# Side-chain replacements in a minibinder against a Halanaerobiaceae nucleotidase

The target was a nucleotidase from a Halanaerobiaceae bacterium.

Target sequence: MSLARIIGIDIDGVITDETHINENIWHNALCNYLGYEIPRVKDSYYFDEAYDLPGEIIIDFLEKNIANIYAEVKLAAGARETITYLYNNEFEIHLITAREPEFEKITRKWLEDHQIPYTSLSHDENKAPLALEKGISLFLEDNACNSEALASYNIPVILFDKFHNRHLKENSIIKRVNNWTEAKKLIQEYYSL

Starting binder: MSEEEEEEEEYIRRLFLRELRQPKRKLNDAIIQFEVLIRKLENLPDDDDEEIEKLIEKLEEVIEKIEEYLEAIKKYIEKYRDFYDENKKN

Modelled complex:
């Protein structure tokens, strides 16, 4: 078993706080785009399913708003402090995001403005093969599909609790956390810090 | 071809590619789920008939989703082909 200090971290829903002070940035932006309030009707990761809206509307909404959301989203509590702690303990920090490559500049600026240290930033929807290639020994994620894929390659996952991933049950390799305080504890246990 | 016609074609192409983004992502996620389910079957004891049946049912559900997402993608491709065929005649 390798105890290599090489950690993979998702950005959205892990380093970012999309529901800062109980205000969901995506929900608020969608309602503002529409000009009226609508409820979420399903706990889906996909906006057209979550709100029962035509795909054309969601595409236009995202085209007009996604860059601003990526630029303005808040930092998750404890993320900077924990990542900095890991970096100072000689961890390789590999950020792997499903954000499209066209948002790389906005993403790097956001990370730098929030003083998040990292070794690399990669854009890939299929995170598990890349994580294996980079020798990642632990992955922090909020997406159920990616978490199951990582686990299938025997890469331990710390899963940040979200409405869209509550159907995924914990096991010996996927451990659920509610915040960075809990995540840091599991990281320290795993690497005997 | 004028600069205005070239700019319009580029705009329509960008819109087409963006329309594909969501169904393409859903398709990719479904393919990942399919692979995860296959791995679970590979690691399952031969005599766990109840769990085998559950995995088969999940595989069938994923295939139905894949078929749905492929149909959506096919409709977008037909839409872009129609635009391209109309503009190519000019």
């Amino acid at each position: 078993m390798s105890l290599a200090r090489i950690i993979g971290i998702d950005i959205d829903g892990v380093i970012t706080d999309e529901t800062h002070i109980n205000e969901n940035i995506w929900h608020n932006a969608l309602c503002n785009y529409l000009g009226y309030e609508i409820p979420r009707v399903k706990d889906s990761y996909y906006f057209d399913e979550a709100y029962d809206l035509p795909g054309e509307i969601i595409i236009d909404f995202l085209e007009k708003n996604i860059a601003n959301i990526y630029a303005e989203v808040k930092l998750a509590a404890g993320a900077r402090e924990t990542i900095t702690y890991l970096y100072n303990n000689e961890f390789e920090i590999h950020l792997i995001t499903a954000r499209e490559p066209e948002f790389e500049k906005i993403t790097r600026k956001w990370l730098e403005d929030h003083q998040i240290p990292y070794t690399s930033l990669s854009h890939d929807e299929n995170k598990a093969p890349l994580a294996l290639e980079k020798g990642i020994s632990l992955f922090l994620e909020d997406n159920a599909c990616n978490s199951e894929a990582l686990a299938s390659y025997n890469i331990p996952v710390i899963l940040f609790d979200k409405f869209h991933n509550r159907h995924l049950k914990e096991n010996s390799i996927i451990k659920r956390v509610n915040n960075w305080t809990e995540a840091k504890k599991l990281i320290q246990e795993y690497y005997s810090l | 071809m004028s600069e205005e016609e070239e700019e319009e074609e580029e705009y329509i192409r960008r819109l087409f590619l963006r329309e594909l983004r969501q169904p393409k992502r859903k398709l990719n996620d479904a393919i990942i789920q399919f692979e995860v389910l296959i791995r679970k079957l590979e690691n399952l004891p031969d005599d766990d008939d109840e769990e085998i049946e559950k995995l088969i049912e999940k595989l069938e559900e994923v295939i139905e989703k894949i078929e749905e997402y492929l149909e959506a993608i096919k409709k977008y491709i037909e839409k872009y082909r129609d635009f391209y065929d109309e503009n190519k005649k000019n």

Nothing was tested at the bench; all structures and binding outcomes are computed predictions.

## Arg18→His, Glu19→Ala and Lys26→Ala

These replacements produced weaker predicted binding. In the binder's first helix, Arg18 had formed salt bridges with target Glu63 and Glu102, Glu19 had touched target Ile59, and Lys26 had paired with target Asp48 and Glu49. The mutant could not be placed reliably. Removing two positive charges from an acidic surface may have contributed, and the starting design remained the parent.

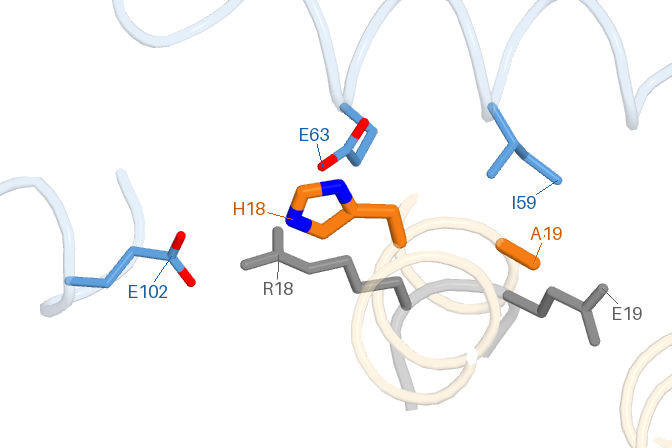
Arg18→His and Glu19→Ala near target Ile59, Glu63 and Glu102, with old side chains gray, new ones orange and target residues blue. The close-ups each come from a single predicted structure, whose polar contacts are dashed; the text counts only contacts that most of the models share.

## Lys26→Trp and Gln33→Glu

This pair was a predicted impairment and was dropped. Tryptophan could not reproduce the lysine's salt bridges, while glutamate added charge where Gln33 had grazed target Cys145 and Glu148. With no dependable model of the complex, neither could be singled out.

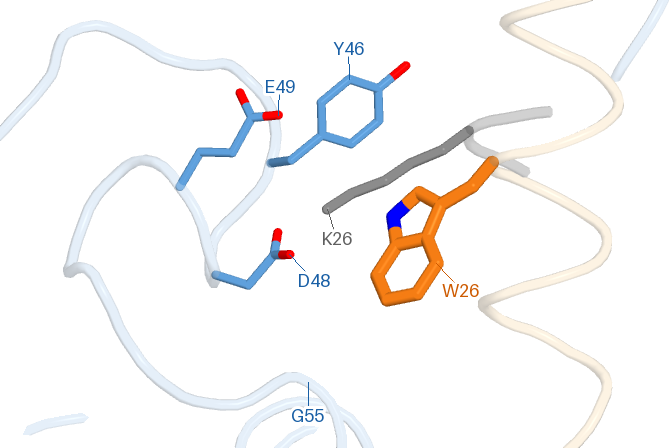
Lys26→Trp beside target Tyr46, Asp48, Glu49 and Gly55.

## Arg18→Gly, Glu19→Lys and Val36→Asp

The computed effect on binding was negative, so the parent stayed. Arg18's salt bridges were removed, the charge beside target Ile59 was reversed, and an acid replaced the valine resting on target Glu148 and Ala149. Repulsion from Glu148 was plausible, but the binding position was too uncertain to confirm it.

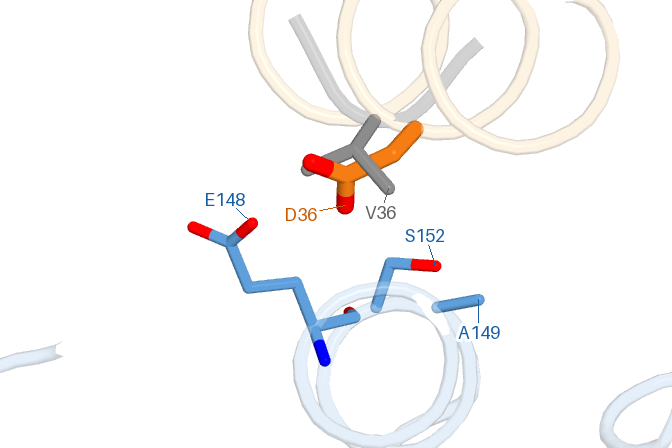
Val36→Asp beside target Glu148, Ala149 and Ser152.

## Leu15→Ala, Gln22→Ile and Ala72→Leu

Predicted binding improved, and this mutant became the parent. Gln22's hydrogen bond to target Asp48 gave way to isoleucine packing against target Gly55, Ile58 and Ile59, a nonpolar patch suited to a branched hydrocarbon. Positions 15 and 72 made no consistent target contact before or after. Ile22 was thus the likeliest contributor, though it was not tested alone.

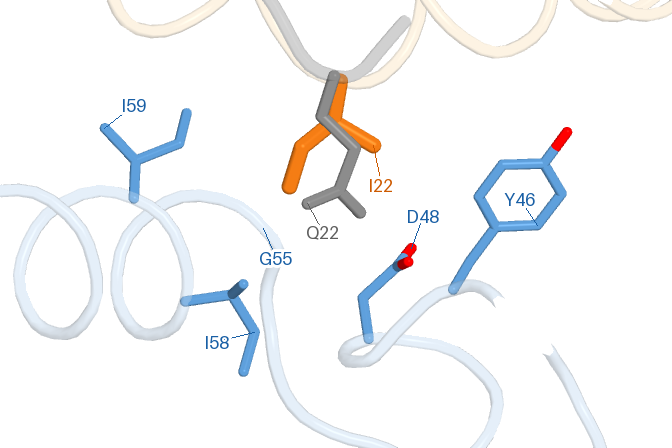
Gln22→Ile among target Tyr46, Asp48, Gly55, Ile58 and Ile59.

## Lys26→Tyr and Glu68→Lys

What this pair produced was tighter modelled binding, and both were kept. Tyr26 gave up the lysine's salt bridges but still lay against target Tyr46 and gained a hydrogen bond to the backbone of target Phe47. From the second helix, Lys68 took over the pairing with target Asp48 and Glu49, which Glu68 had not contacted. That handover may explain why losing Lys26 was tolerated here. The binder also shifted, moving Ile22 from target Gly55 and Ile58 onto Leu62.

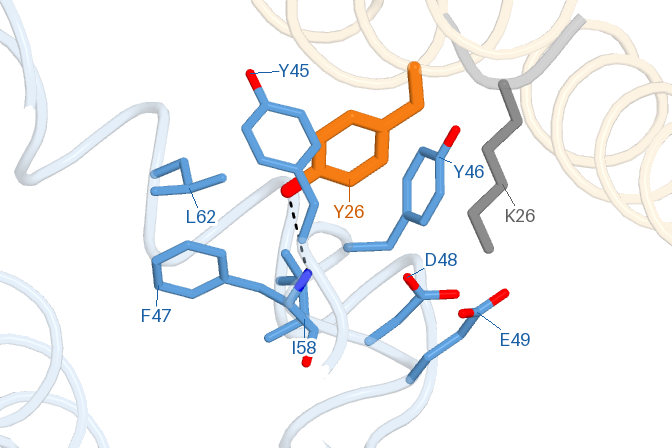
Lys26→Tyr near target Tyr46, Phe47, Asp48 and Glu49.

## Asp29→Pro, Lys40→Ser and Leu72→His

These replacements on the target: a large predicted impairment, and the mutant was discarded. Asp29 had hydrogen-bonded to target Tyr46, Lys40 had paired with target Glu148, and Leu72 had by now settled against target Gly55 and Glu56. No credible placement emerged. Proline may have disrupted the first helix, but all three contact sites were altered together.

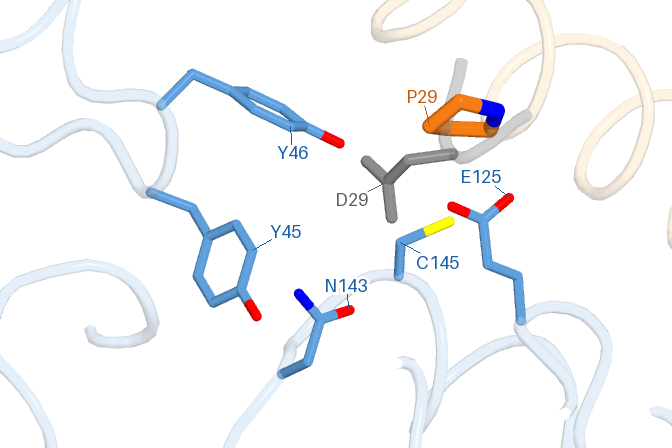
Asp29→Pro near target Tyr45, Tyr46, Asn143 and Cys145.

## Glu19→Ala and Lys75→Pro

The effect on predicted binding was negative, and neither was kept. Position 19 only brushed target Ile59 with either side chain, whereas Pro75 lost the lysine's salt bridge to target Glu56. Hydrogen bonds from binder Arg25 and Tyr26 also disappeared, suggesting that a proline in the second helix disturbed the wider fit.

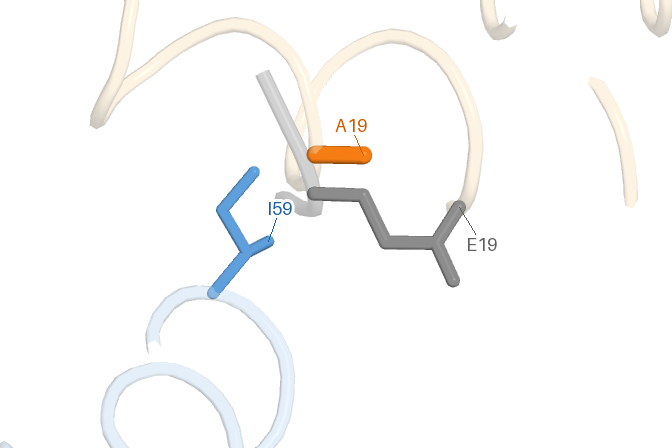
Glu19→Ala beside target Ile59.

## Glu19→Met, Arg21→Thr and Arg25→Lys

Modelled binding fell sharply, leaving the parent in place. Glu19 had been peripheral, but Arg21 had paired with target Glu63 and Glu102, and Arg25 had hydrogen-bonded to target Tyr70 and the Ala98 backbone. Lysine retains arginine's charge but lacks its broad array of hydrogen-bond donors. That may have mattered, although the mutant had no reliable position from which to judge.

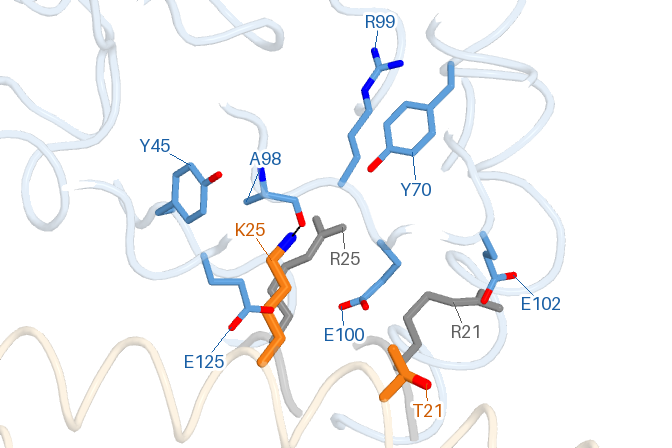
Arg21→Thr and Arg25→Lys near target Tyr70, Ala98, Glu100, Glu102 and Glu125.

## Ile32→Leu

This single replacement produced tighter predicted binding and was adopted. Isoleucine had rested on target Asn126; leucine rested on Cys145 and Asn146. Since the two are equal in size, branching farther from the backbone probably gave a better fit against the start of that target helix.

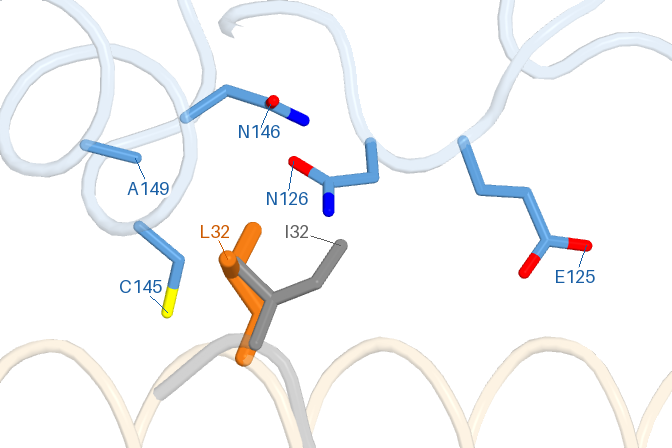
Ile32→Leu among target Asn126, Cys145 and Asn146.

## Asp29→Gln

Asp29→Gln was a predicted improvement and joined the parent. Glutamine kept the packing against target Tyr45 and Tyr46, added Cys145, and hydrogen-bonded to Asn143 instead of Tyr46. Binder Gln33 also lost its bond to Tyr46. Longer reach and one less negative charge against an acidic target presumably outweighed those losses.

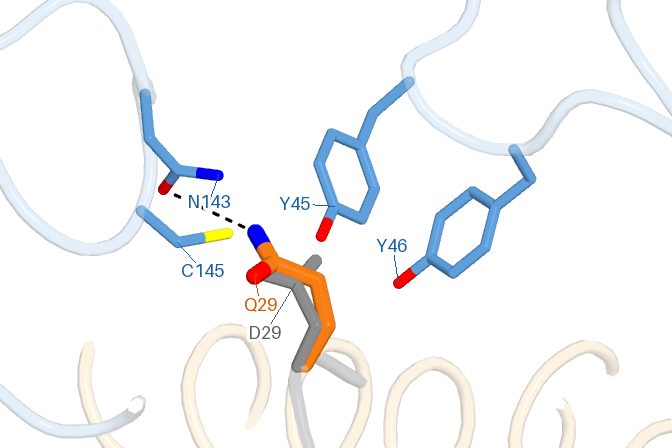
Asp29→Gln among target Tyr45, Tyr46, Asn143 and Cys145.

## Leu70→Ala

The computed effect was neutral, and leucine stayed. Neither side chain at this second-helix position made lasting contact with the target, consistent with the result.

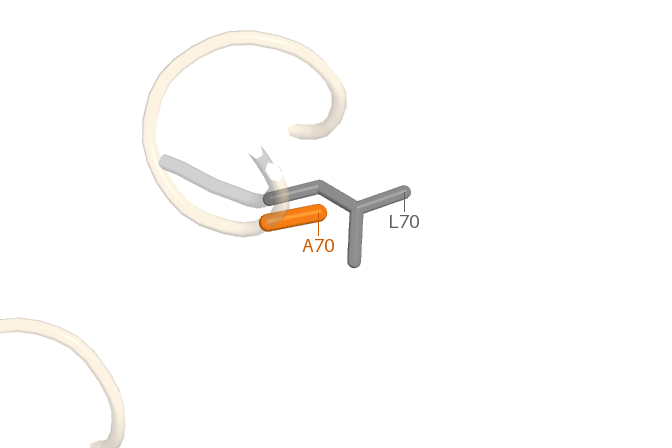
Leu70→Ala, with no target residue close enough to be drawn.

## Arg21→Gly, Asn28→Ser and Gln33→Glu

Binding after these replacements was predicted to improve, and all were carried forward. Gly21 surrendered the salt bridges to target Glu63 and Glu102, but binder Arg18 gained a bridge to Glu102 and a bond to the Glu63 backbone, apparently compensating. Ser28 kept the hydrogen bond to target Glu125 and packed against it. Glu33 retained contact with target Cys145 and added packing and a hydrogen bond to Tyr46. Credit could not be divided, but Arg21 was dispensable here, and Glu33, part of an earlier rejected pair, was acceptable.

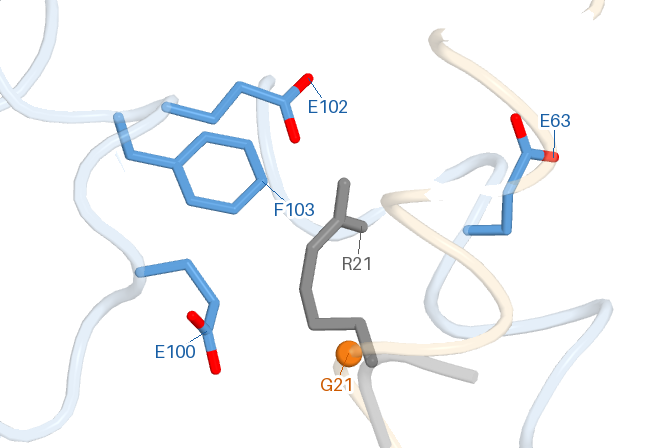
Arg21→Gly near target Glu63, Glu100, Glu102 and Phe103.

## Tyr69→Leu

Tyr69→Leu produced weaker modelled binding and was rejected. The tyrosine had packed against target Tyr46 and Asp48 and hydrogen-bonded to the latter; leucine, shorter and without a hydroxyl, held neither. Binder Lys68 also lost both salt bridges, suggesting that Tyr69 helped seat the second helix.

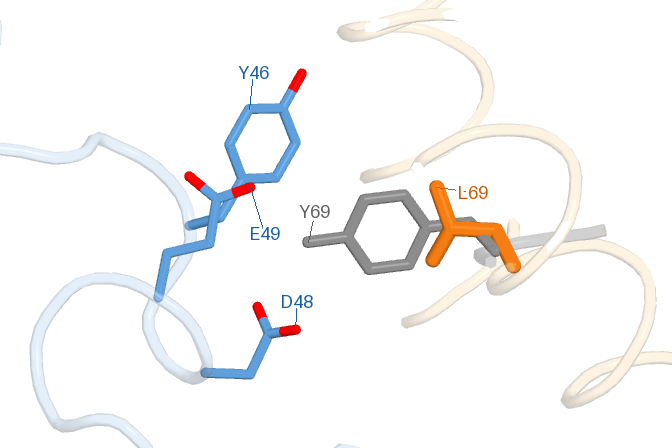
Tyr69→Leu near target Tyr46, Asp48 and Glu49.

## Glu19→Lys, Pro23→Ile and Lys58→Asn

This combination was a predicted improvement and became the parent. Glu19 had sat close to the like charge of target Asp60; lysine formed a salt bridge there while still packing against Ile59 and Glu63. Ile23 touched target Ile59 as proline had, and probably made a more regular helix. Position 58 stayed out of contact. Lys19 had also appeared in a rejected mutant, so any benefit may have depended on its surroundings.

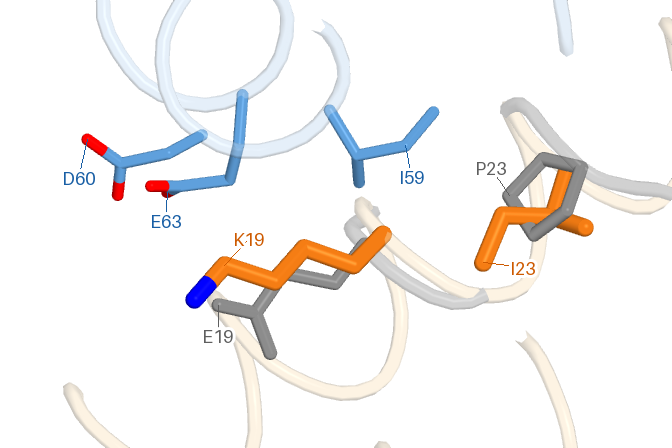
Glu19→Lys and Pro23→Ile beside target Ile59, Asp60 and Glu63.

## Ala15→Val, Leu32→Ile and Tyr76→Glu

The effect on predicted binding was neutral, and the parent was retained. Val15 touched target Glu63 as alanine had, and Ile32 traded target Asn146 for Asn126. Glu76 lost the tyrosine's packing on target Ile59 and its bond to the Glu56 backbone, while binder Val36 gained target Ala149. The contacts did not explain why reversing an earlier gain cost nothing overall.

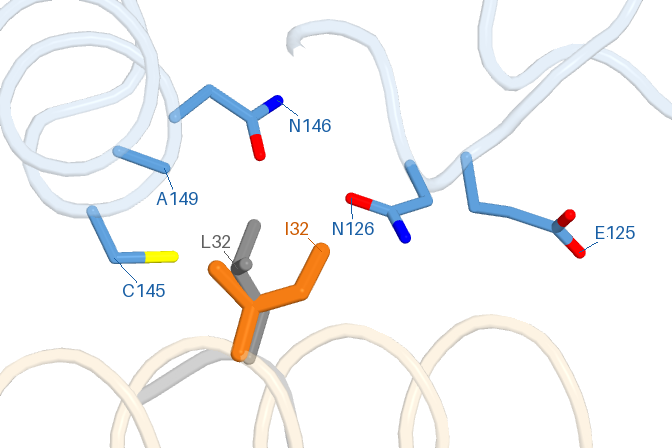
Leu32→Ile among target Asn126, Cys145 and Asn146.

## Lys65→Gly

Modelled binding was essentially unchanged, and lysine stayed. Glycine lost the packing against target Tyr46 and Glu49 and the salt bridge to Glu49. Binder Lys68 already paired with that acid, perhaps making Lys65 redundant.

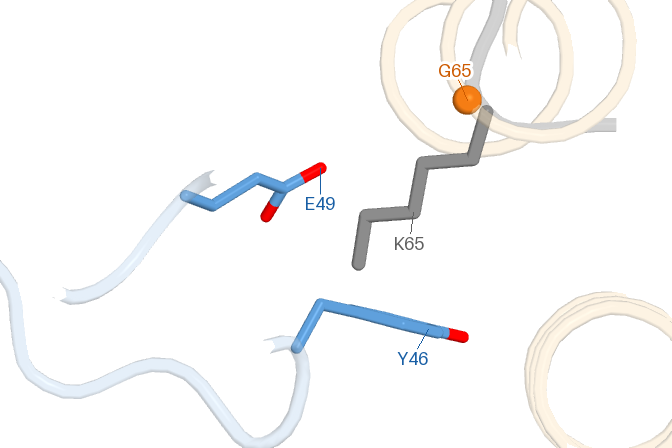
Lys65→Gly near target Tyr46 and Glu49.

## Arg18→Val

What Arg18→Val produced was about the same predicted binding, so it was not adopted. Valine still touched target Glu63 but lost the bond to its backbone and all contact with Glu102 and Phe103. Binder Arg25 gained a hydrogen bond to target Tyr45. Arg18's extensive contacts apparently overstated its importance, which also cautioned against blaming it for the early losses.

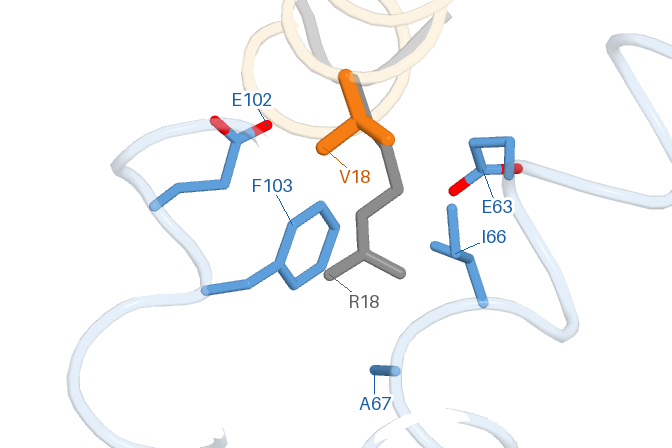
Arg18→Val near target Glu63, Glu102 and Phe103.

## Gln29→Met and Glu33→Leu

This pair was a predicted wash and was not kept. Met29 stayed against target Tyr45 and Tyr46 and reached Glu125, but lost Cys145 and the bond to Asn143. Leu33 retained only target Cys145. New packing by binder Leu32 and Val36 may have offset the lost hydrogen bonds.

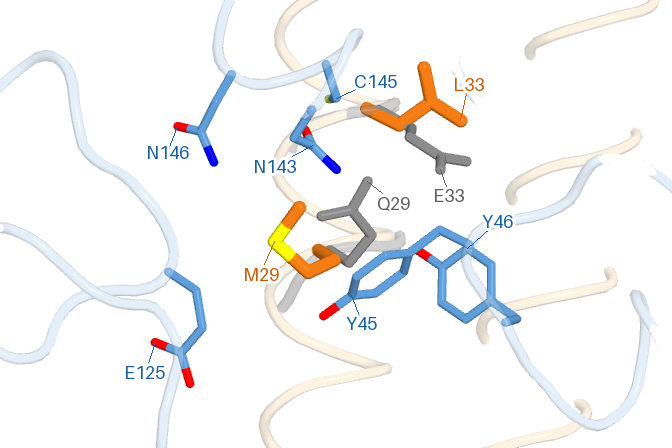
Gln29→Met and Glu33→Leu near target Tyr45, Tyr46, Glu125, Asn143 and Cys145.

## The best design and what the predictions favored

The best design was the mutant that added Glu19→Lys, Pro23→Ile and Lys58→Asn to the earlier accepted replacements. Its interface was modelled with confidence, and its predicted binding was far better than the starting binder's.

Final binder: MSEEEEEEEEYIRRAFLRKLGIIKRYLSQAILEFEVLIRKLENLPDDDDEEIEKLIENLEEVIEKIEKYLELIKKYIEKYRDFYDENKKN

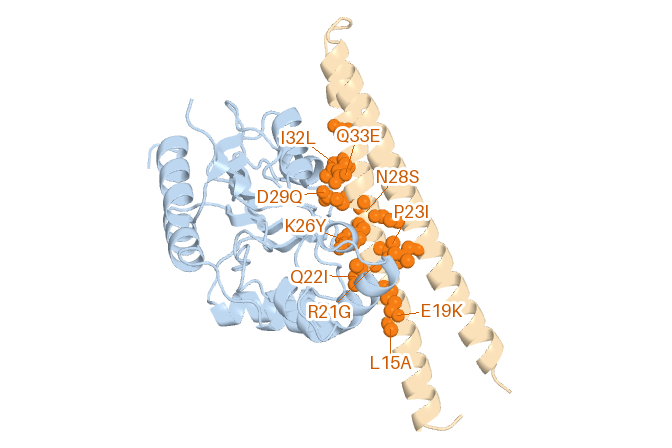
The final complex, with the target pale blue, the binder pale orange and side chains that differ from the start as orange spheres.

The predictions favored a binder that surrounded target Tyr46 from both helices. Single replacements gave the clearest support: tyrosine at binder position 69 against target Tyr46 and Asp48, glutamine over aspartate at 29, and leucine at 32 against target Cys145 and Asn146. The last two preferences were not strict, since Met29 and Ile32 were tolerated in combinations.

Grouped replacements supported nonpolar Ile22 and Ile23 against target Leu62 and Ile59, Tyr26 bonding to the target's Phe47 backbone, and Lys19 and Lys68 facing target Asp60 and the Asp48–Glu49 pair. Binder Arg25, Val36, Lys40 and Leu72 looked worth preserving, though they were lost only alongside other changes. The salt bridges of binder Arg18, Arg21 and Lys65 appeared expendable in the designs tested.

The predictions argued against shortening Tyr69 to leucine and, less directly, against introducing proline into either helix, placing an acid at position 36 beside target Glu148, or leaving target Asp48 and Glu49 without a positive partner.